# Reshaping a minibinder for Schistocerca fatty acid-binding protein

Our target is the muscle-like fatty acid-binding protein from Schistocerca.

Target sequence: MVKQFSEKSYELDVASMENMEAFLDASGVTDPTHRQLALSAKDTLTLTLEGDKVTDVTQLGDYKHVLTYRLAEEFTEDTAGRKRKSTVTQRGADTLVKVEKYEDGKTVTIEKTFSADKMVATLSVGNVTAKRIYKAV

Starting minibinder sequence: SSLREALAELAELYARIQEALDGFDVLNGLILDFLEYILEQASDVLNSGSPSEEAARRIFRSLEEAGFAPLVEAAIEEAERQ

Predicted structure:
Amino acid sequence: MVKQFSEKSYELDVASMENMEAFLDASGVTDPTHRQLALSAKDTLTLTLEGDKVTDVTQLGDYKHVLTYRLAEEFTEDTAGRKRKSTVTQRGADTLVKVEKYEDGKTVTIEKTFSADKMVATLSVGNVTAKRIYKAV
Amino acid sequence: SSLREALAELAELYARIQEALDGFDVLNGLILDFLEYILEQASDVLNSGSPSEEAARRIFRSLEEAGFAPLVEAAIEEAERQ
């Protein structure tokens, strides 16, 4: 169960990224500096699960973004003016699947598969899938 | 001061990224939120009556911890050129 990974922190191994440039292309990210930041950003994820309530903390430097939701219940997010409707479901014993539906019809799917020593995230838009590996800290 | 000029370069970067608004993923949103957070911290430092060197160092350390050391170096170099 994903609950066994509750309160563990996972830090991105920046060298592990695969296909992120293609994902940025498919996402419409064109500014060269913005793309450079997306390829170098080193975030840390900590997830807390209490029943079906999830608190998802993502950290860059000393900034923390906190997201709270319930599994299988749609919620609205607004990040930097980009609105989307998101649903997170558990798949099997170790995987959370988030589907983000944007106002322009774009759908992004994020799969996070947890283990004791790492978390593997895949990000998909259209036919493009990128991969990022986070190491337990 | 060179700190003020470096922070102005960061503000221009943020404005460029936000104005583009031609793409998005969860990482882009986090990056934009982080940059906005950094700009607010920087503005507080620059508008204080006695800008703290320690507060400025915390801002640059946060950028480096986020993986953005080249951005810090570029902003400082541009500020020194001006």

Nothing here is measured; every structure and every outcome is a computed prediction.

## The binder's loop and the helices around it

We begin with three swaps together, L21H, G23N and I31W, and the candidate is predicted to be severely damaging. In the starting binder, Leu21 rests on the target's Arg82, Gly23 hardly reaches the target, and Ile31 sits against target residues Leu37, Ala38 and Ala41. After the swaps, the binder cannot be placed with confidence. Tryptophan may be too bulky for that small hydrophobic patch, but we cannot separate the three changes. The start remains the parent sequence, the one we build on.

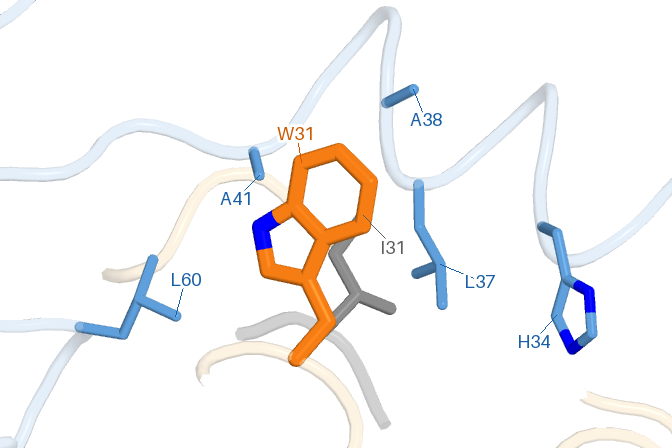
I31W beside target residues Leu37, Ala38 and Ala41, with the old side chain gray, the new one orange and the target's residues blue. Each close-up shows one of several predicted models, with close polar atoms joined by dashes; a bond that most other predictions lack is treated as absent in the text.

With F68S, in the binder's fourth helix, predicted affinity is lower. Phenylalanine covers the target's Leu37 and Ala41, whereas serine only grazes Gln36 and Leu37. The binder also shifts, and its Arg16 loses a salt bridge to the target's Asp31. A small polar side chain probably covers too little of this nonpolar surface, so Phe68 stays.

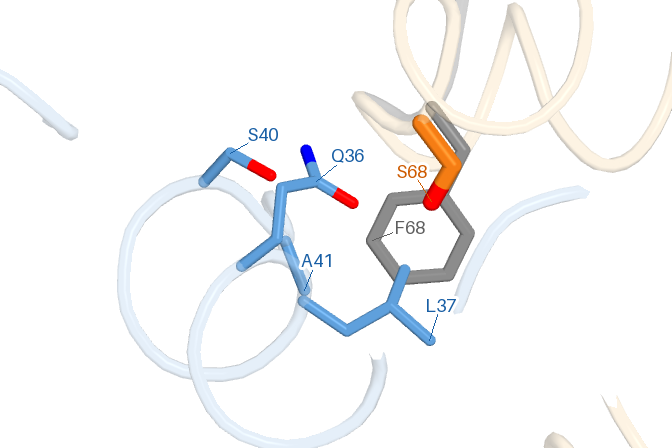
F68S with target residues Gln36, Leu37, Ser40 and Ala41.

The swap F34I, in the second helix, is predicted to be very harmful. The binder's Phe34 lies against the target's Leu60 and Tyr63, and with isoleucine no reliable binding arrangement emerges. Both side chains are hydrophobic, which suggests that the size and flat shape of the ring matter here.

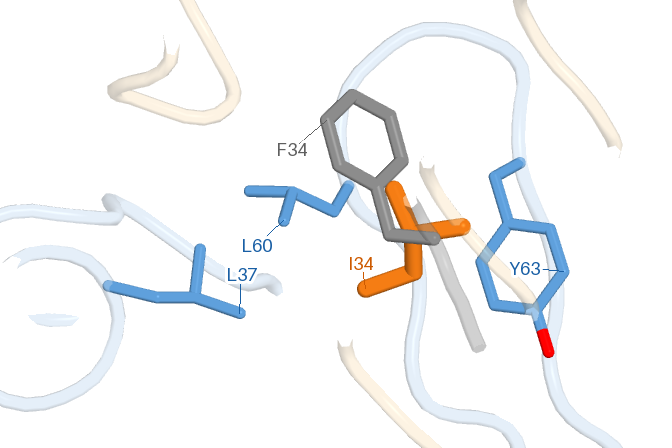
F34I with target residues Leu37, Leu60 and Tyr63.

Now take G23E, in the loop between the first two helices, which is predicted to be advantageous. Glycine skims target residues Ser27 to Val29, while glutamate ends up near the target's Asp31. Like charges should repel, so that contact does not explain the gain. The binder does move: its Phe24 meets the target's Asp31 and Thr33, which its first helix gives up. This candidate becomes the parent sequence.

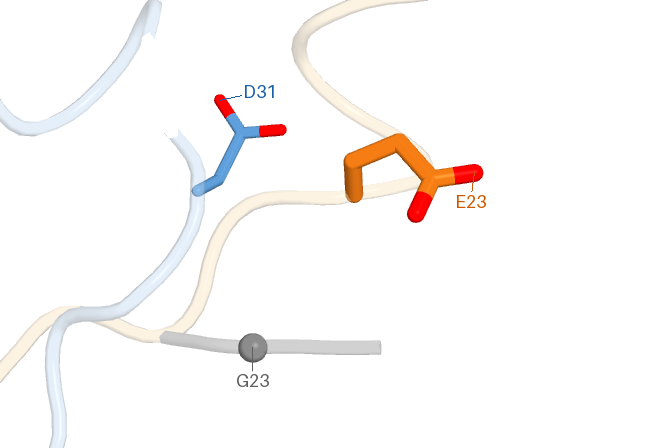
G23E near the target's Asp31, with the old binder laid onto the new pose.

A candidate carrying D33P and F68V is predicted to bind far more weakly. Proline keeps the aspartate's contact with the target's Tyr63 and adds His65 and Thr79, but it cannot donate a backbone hydrogen bond and may strain the second helix. Valine holds the target's Leu37 and Ala41 yet misses Leu60, which phenylalanine reaches in this parent. Either swap could be responsible, and neither is kept.

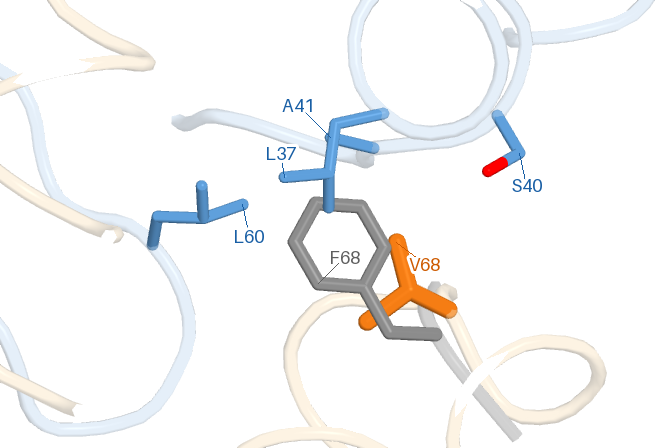
F68V with target residues Leu37, Ser40, Ala41 and Leu60.

## The loops and the start of the second helix

Pair V26Y with G29P, and predicted affinity is higher. The old residues scarcely engage the target. In the binder's loop, Tyr26 now lies against target residues Ser27, Gly28, Tyr102 and Lys106, with a hydrogen bond to Asp104 and a backbone hydrogen bond to Gly28. The binder's Pro29 meets the target's Thr79 and Arg84, and it sits at the start of a helix, where proline's rigidity is often welcome. Both swaps may contribute, and both enter the parent sequence.

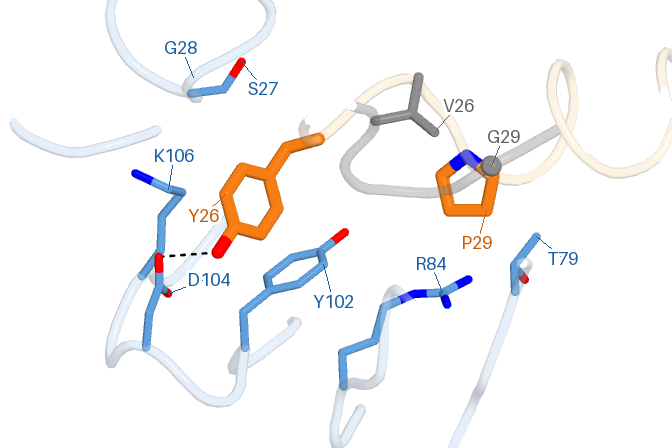
V26Y and G29P with target residues including Gly28, Thr79, Arg84, Tyr102 and Asp104.

Y26Q on its own is predicted to be harmful. Glutamine trades the tyrosine's broad set of contacts for the target's Val29 alone, and the binder's neighboring Asp25 loses hydrogen bonds to target residues Thr30, Asp31 and His34. This single swap shows that Tyr26 matters, perhaps because its side chain both fills space and positions the loop.

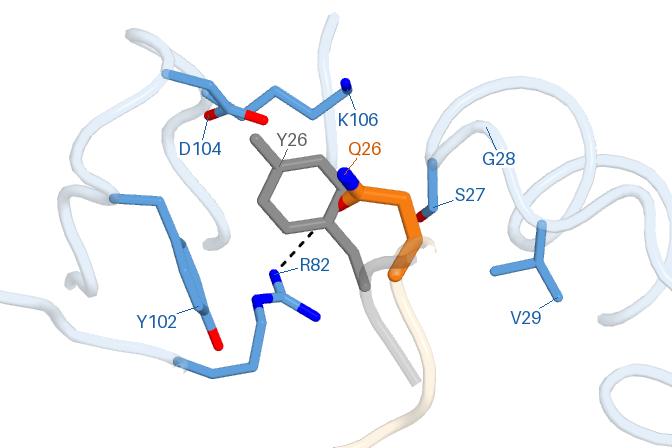
Y26Q with target residues including Gly28, Val29, Tyr102 and Asp104.

For G67Y, in the loop before the fourth helix, predicted affinity is much lower. The backbone hydrogen bond to the target's Ser40 survives, and the ring adds contact with Lys42. Yet the binder shifts, and its Asp25 again loses its bonds to the target's backbone. Glycine may allow a turn that tyrosine makes poorly, so Gly67 stays.

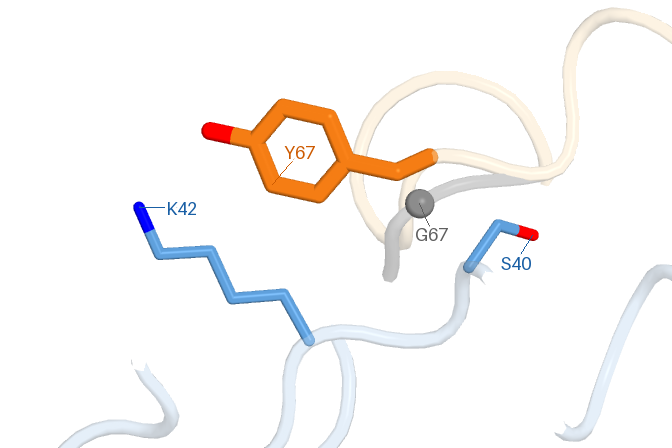
G67Y with target residues Ser40 and Lys42.

Combining Y26Q with P29W is predicted to be strongly damaging. Glutamine is left with only glancing contacts, while tryptophan keeps the proline's target partners, Thr79 and Arg84, and adds His65. Since this candidate fares worse than Y26Q alone, tryptophan seems to carry its own cost, possibly the loss of proline's backbone restraint. The parent sequence is unchanged.

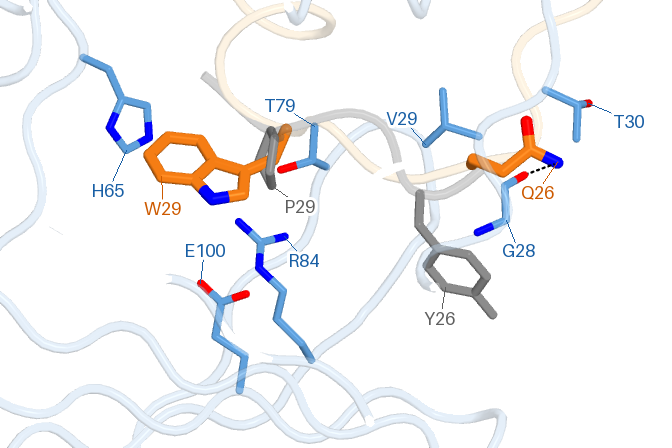
Y26Q and P29W with target residues including Val29, His65, Thr79 and Arg84.

## The second and fourth helices and the nearby loop

Our next candidate brings together L32Y, F68L and P70F, and it is predicted to bind more tightly. Tyrosine keeps the old leucine's contact with the target's Thr79 and exchanges Arg82 for Ala80. The binder's Leu68 holds the target's Leu37 and Ala41 and adds Ser40. At position 70, where proline only brushes the target's Gln36, phenylalanine covers Gln36, Leu37 and Ser40. Fuller coverage of that target helix is a plausible reason, though no single swap can claim the credit. All three join the parent sequence.

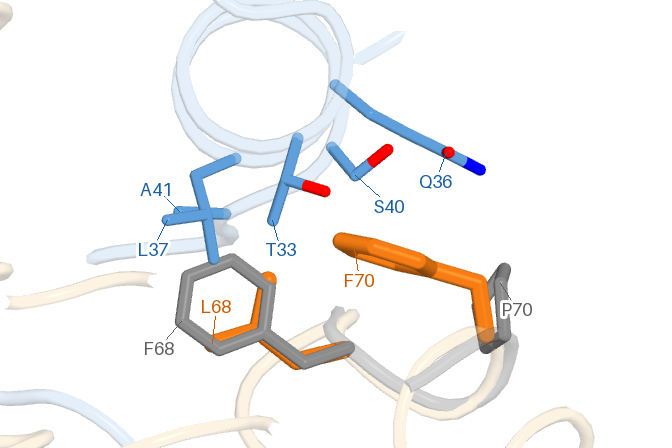
F68L and P70F with target residues Thr33, Gln36, Leu37, Ser40 and Ala41.

E23G restores the original glycine and is predicted to be harmless, with essentially no change. Either residue makes only faint contact with the target's His34. The earlier benefit of glutamate evidently depends on its surroundings, which have since changed. The parent sequence keeps Glu23.

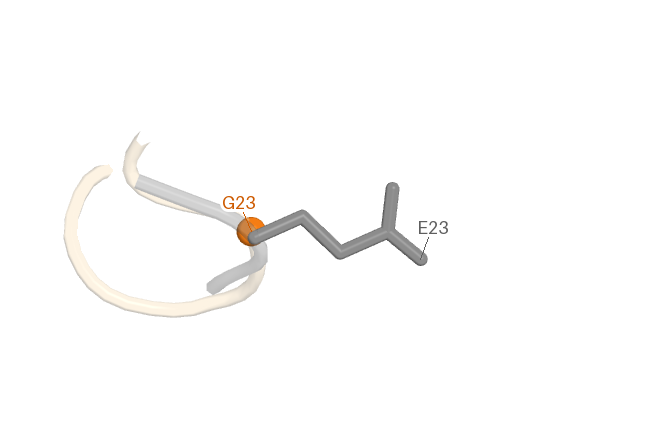
E23G, with no target residue close enough to be drawn.

L30V, in the second helix, is predicted to be tolerated, leaving things about level. Leucine touches target residues Asp43, Thr58, Gln59, Leu60 and Tyr63; valine keeps Thr58 and Leu60 and picks up His65. A smaller hydrophobic side chain appears sufficient on these strands, but it offers no clear gain, and the binder's Leu30 stays.

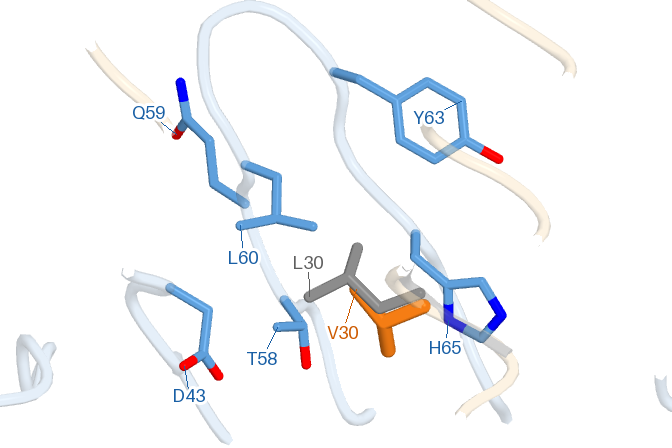
L30V with target residues including Thr58, Leu60, Tyr63 and His65.

With F24S, L27Q and Y32K together, the candidate is predicted to bind more weakly. Serine finds no lasting contact where phenylalanine rests on the target's His34 and Leu37. Glutamine leaves the leucine's target partners, Arg82 and Tyr102, to hydrogen-bond with His34. Lysine bonds to the backbone of the target's Ala80 but loses Thr79. The new polar bonds apparently fail to repay the lost packing, and we keep none of these swaps.

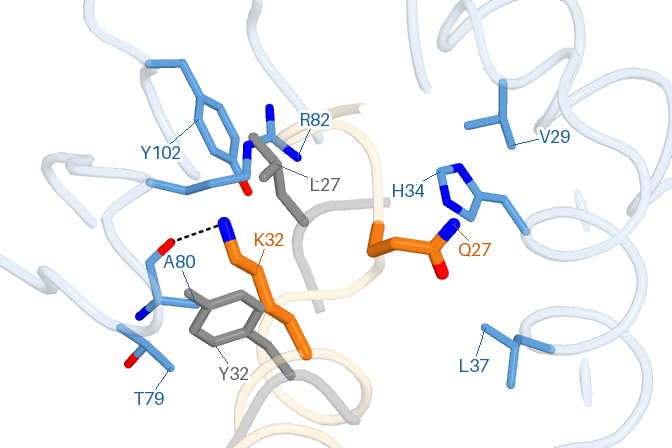
L27Q and Y32K with target residues including His34, Thr79, Ala80, Arg82 and Tyr102.

The trio L27E, N28R and F34I is predicted to be highly damaging. Arginine, replacing a barely engaged asparagine, gains a salt bridge to the target's Asp31. However, glutamate abandons the target's Arg82 and Tyr102, isoleucine keeps Tyr63 but loses Leu60, and the binder shifts. F34I is a suspect given its earlier result alone, though the other swaps may share the blame.

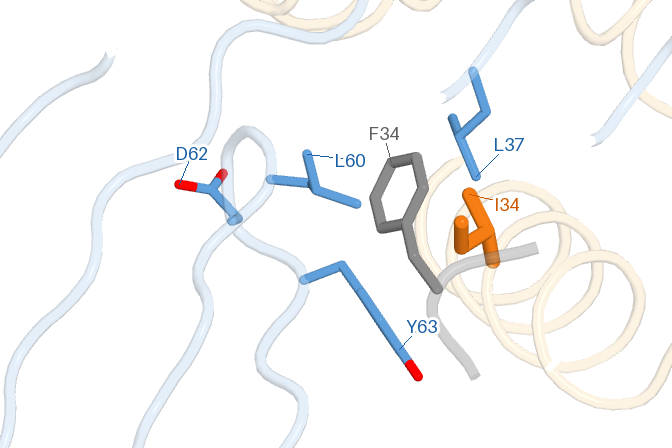
F34I with target residues Leu37, Leu60, Asp62 and Tyr63.

When P29N accompanies F70Y, predicted affinity is lower. Asparagine touches the target's Thr79, whereas proline in this parent rests on His65. Tyrosine keeps the target's Gln36 and Ser40 but loses Leu37, as does the binder's Phe24. A looser helix start or poorer coverage of that leucine could explain the result, and the parent sequence stands.

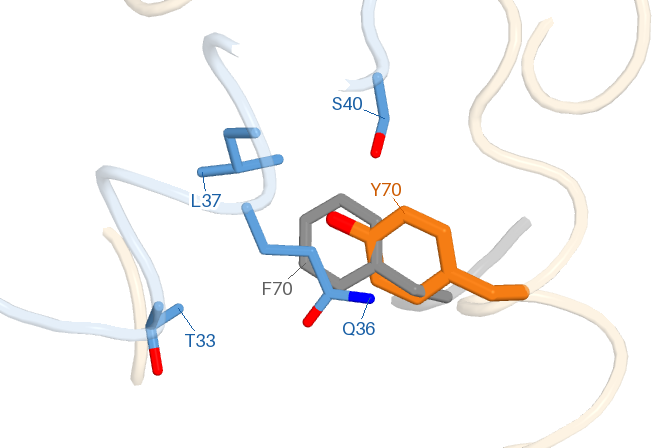
F70Y with target residues Thr33, Gln36, Leu37 and Ser40.

L27V together with F70M is predicted to be harmful. The shorter valine reaches the target's Arg82 but no longer Tyr102. Methionine retains only the target's Gln36, giving up Leu37 and Ser40. Both replacements are hydrophobic, so reach and shape probably count at one or both positions. Neither is carried forward.

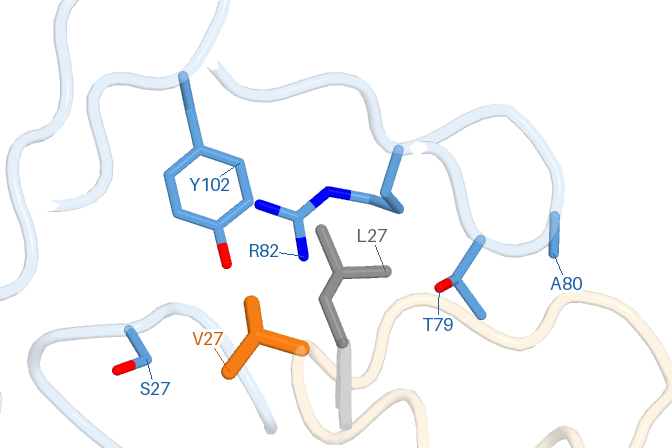
L27V with target residues including Arg82 and Tyr102.

A candidate with F24R, Y26F and L27Q is predicted to bind more weakly. The loop's residues change partners. Arginine bonds to the backbone of the target's Ala80, leaving His34 and Leu37. Phenylalanine moves to the target's Ala80 and Arg82, away from Leu24, Val29 and Ala38, where tyrosine sits in this parent. Glutamine leaves the target's Arg82 and Tyr102 for the region around Leu24 and Val29, and hydrogen-bonds to Ser27. This arrangement probably covers the nonpolar surfaces less well, though we cannot single out one swap.

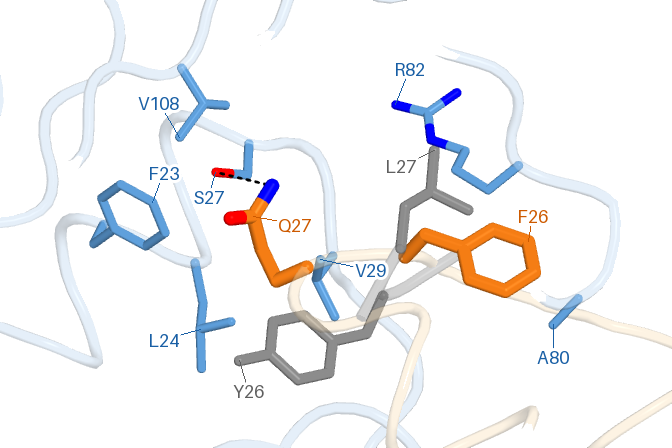
L27Q and Y26F with target residues including Leu24, Ser27, Val29, Ala80 and Arg82.

## The interface as a whole

The best design overall carries G23E, V26Y, G29P, L32Y, F68L and P70F. It is predicted to bind far more tightly than the start, and its interface is modelled with confidence.

Final sequence: SSLREALAELAELYARIQEALDEFDYLNPLIYDFLEYILEQASDVLNSGSPSEEAARRIFRSLEEAGLAFLVEAAIEEAERQ

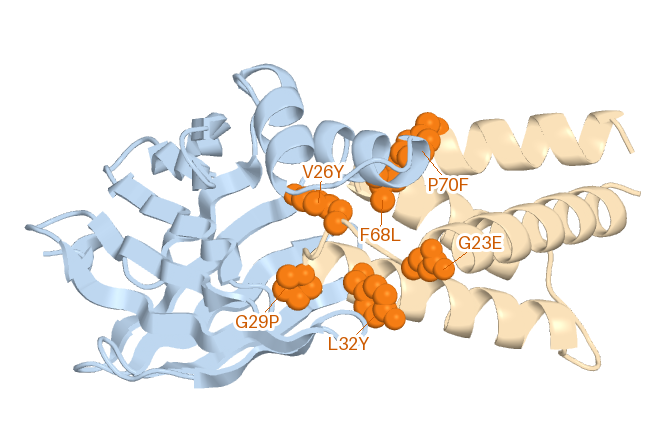
The final complex, with the target pale blue, the binder pale orange and the side chains that differ from the start as orange spheres.

So what does this target want? On its strands, the predictions favor an aromatic ring at binder position 34, against the target's Leu60 and Tyr63, with either leucine or valine at position 30. The binder's Tyr37 and Ser62 hydrogen-bond to the target's Asp62, though neither is tested by a swap. Around the target's Leu37, the predictions favor broad hydrophobic coverage from the binder's Phe24, Ile31, Leu68 and Phe70.

In the binder's first loop, they favor tyrosine at 26, beside the hydrogen-bonding Asp25, and a leucine at 27 long enough to reach the target's Arg82 and Tyr102. Pro29 and Tyr32 follow in the binder's second helix, supported mainly by combined swaps. Position 67 favors glycine over tyrosine, while position 23 ultimately accepts glutamate or glycine.

The predictions argue against replacing these packing side chains with small or flexible polar ones, and against removing the ring at 34. Less directly, they disfavor tryptophan at 29 or 31 and proline at 33. An added contact, even a salt bridge, is no assurance of higher predicted affinity when the surrounding packing is lost.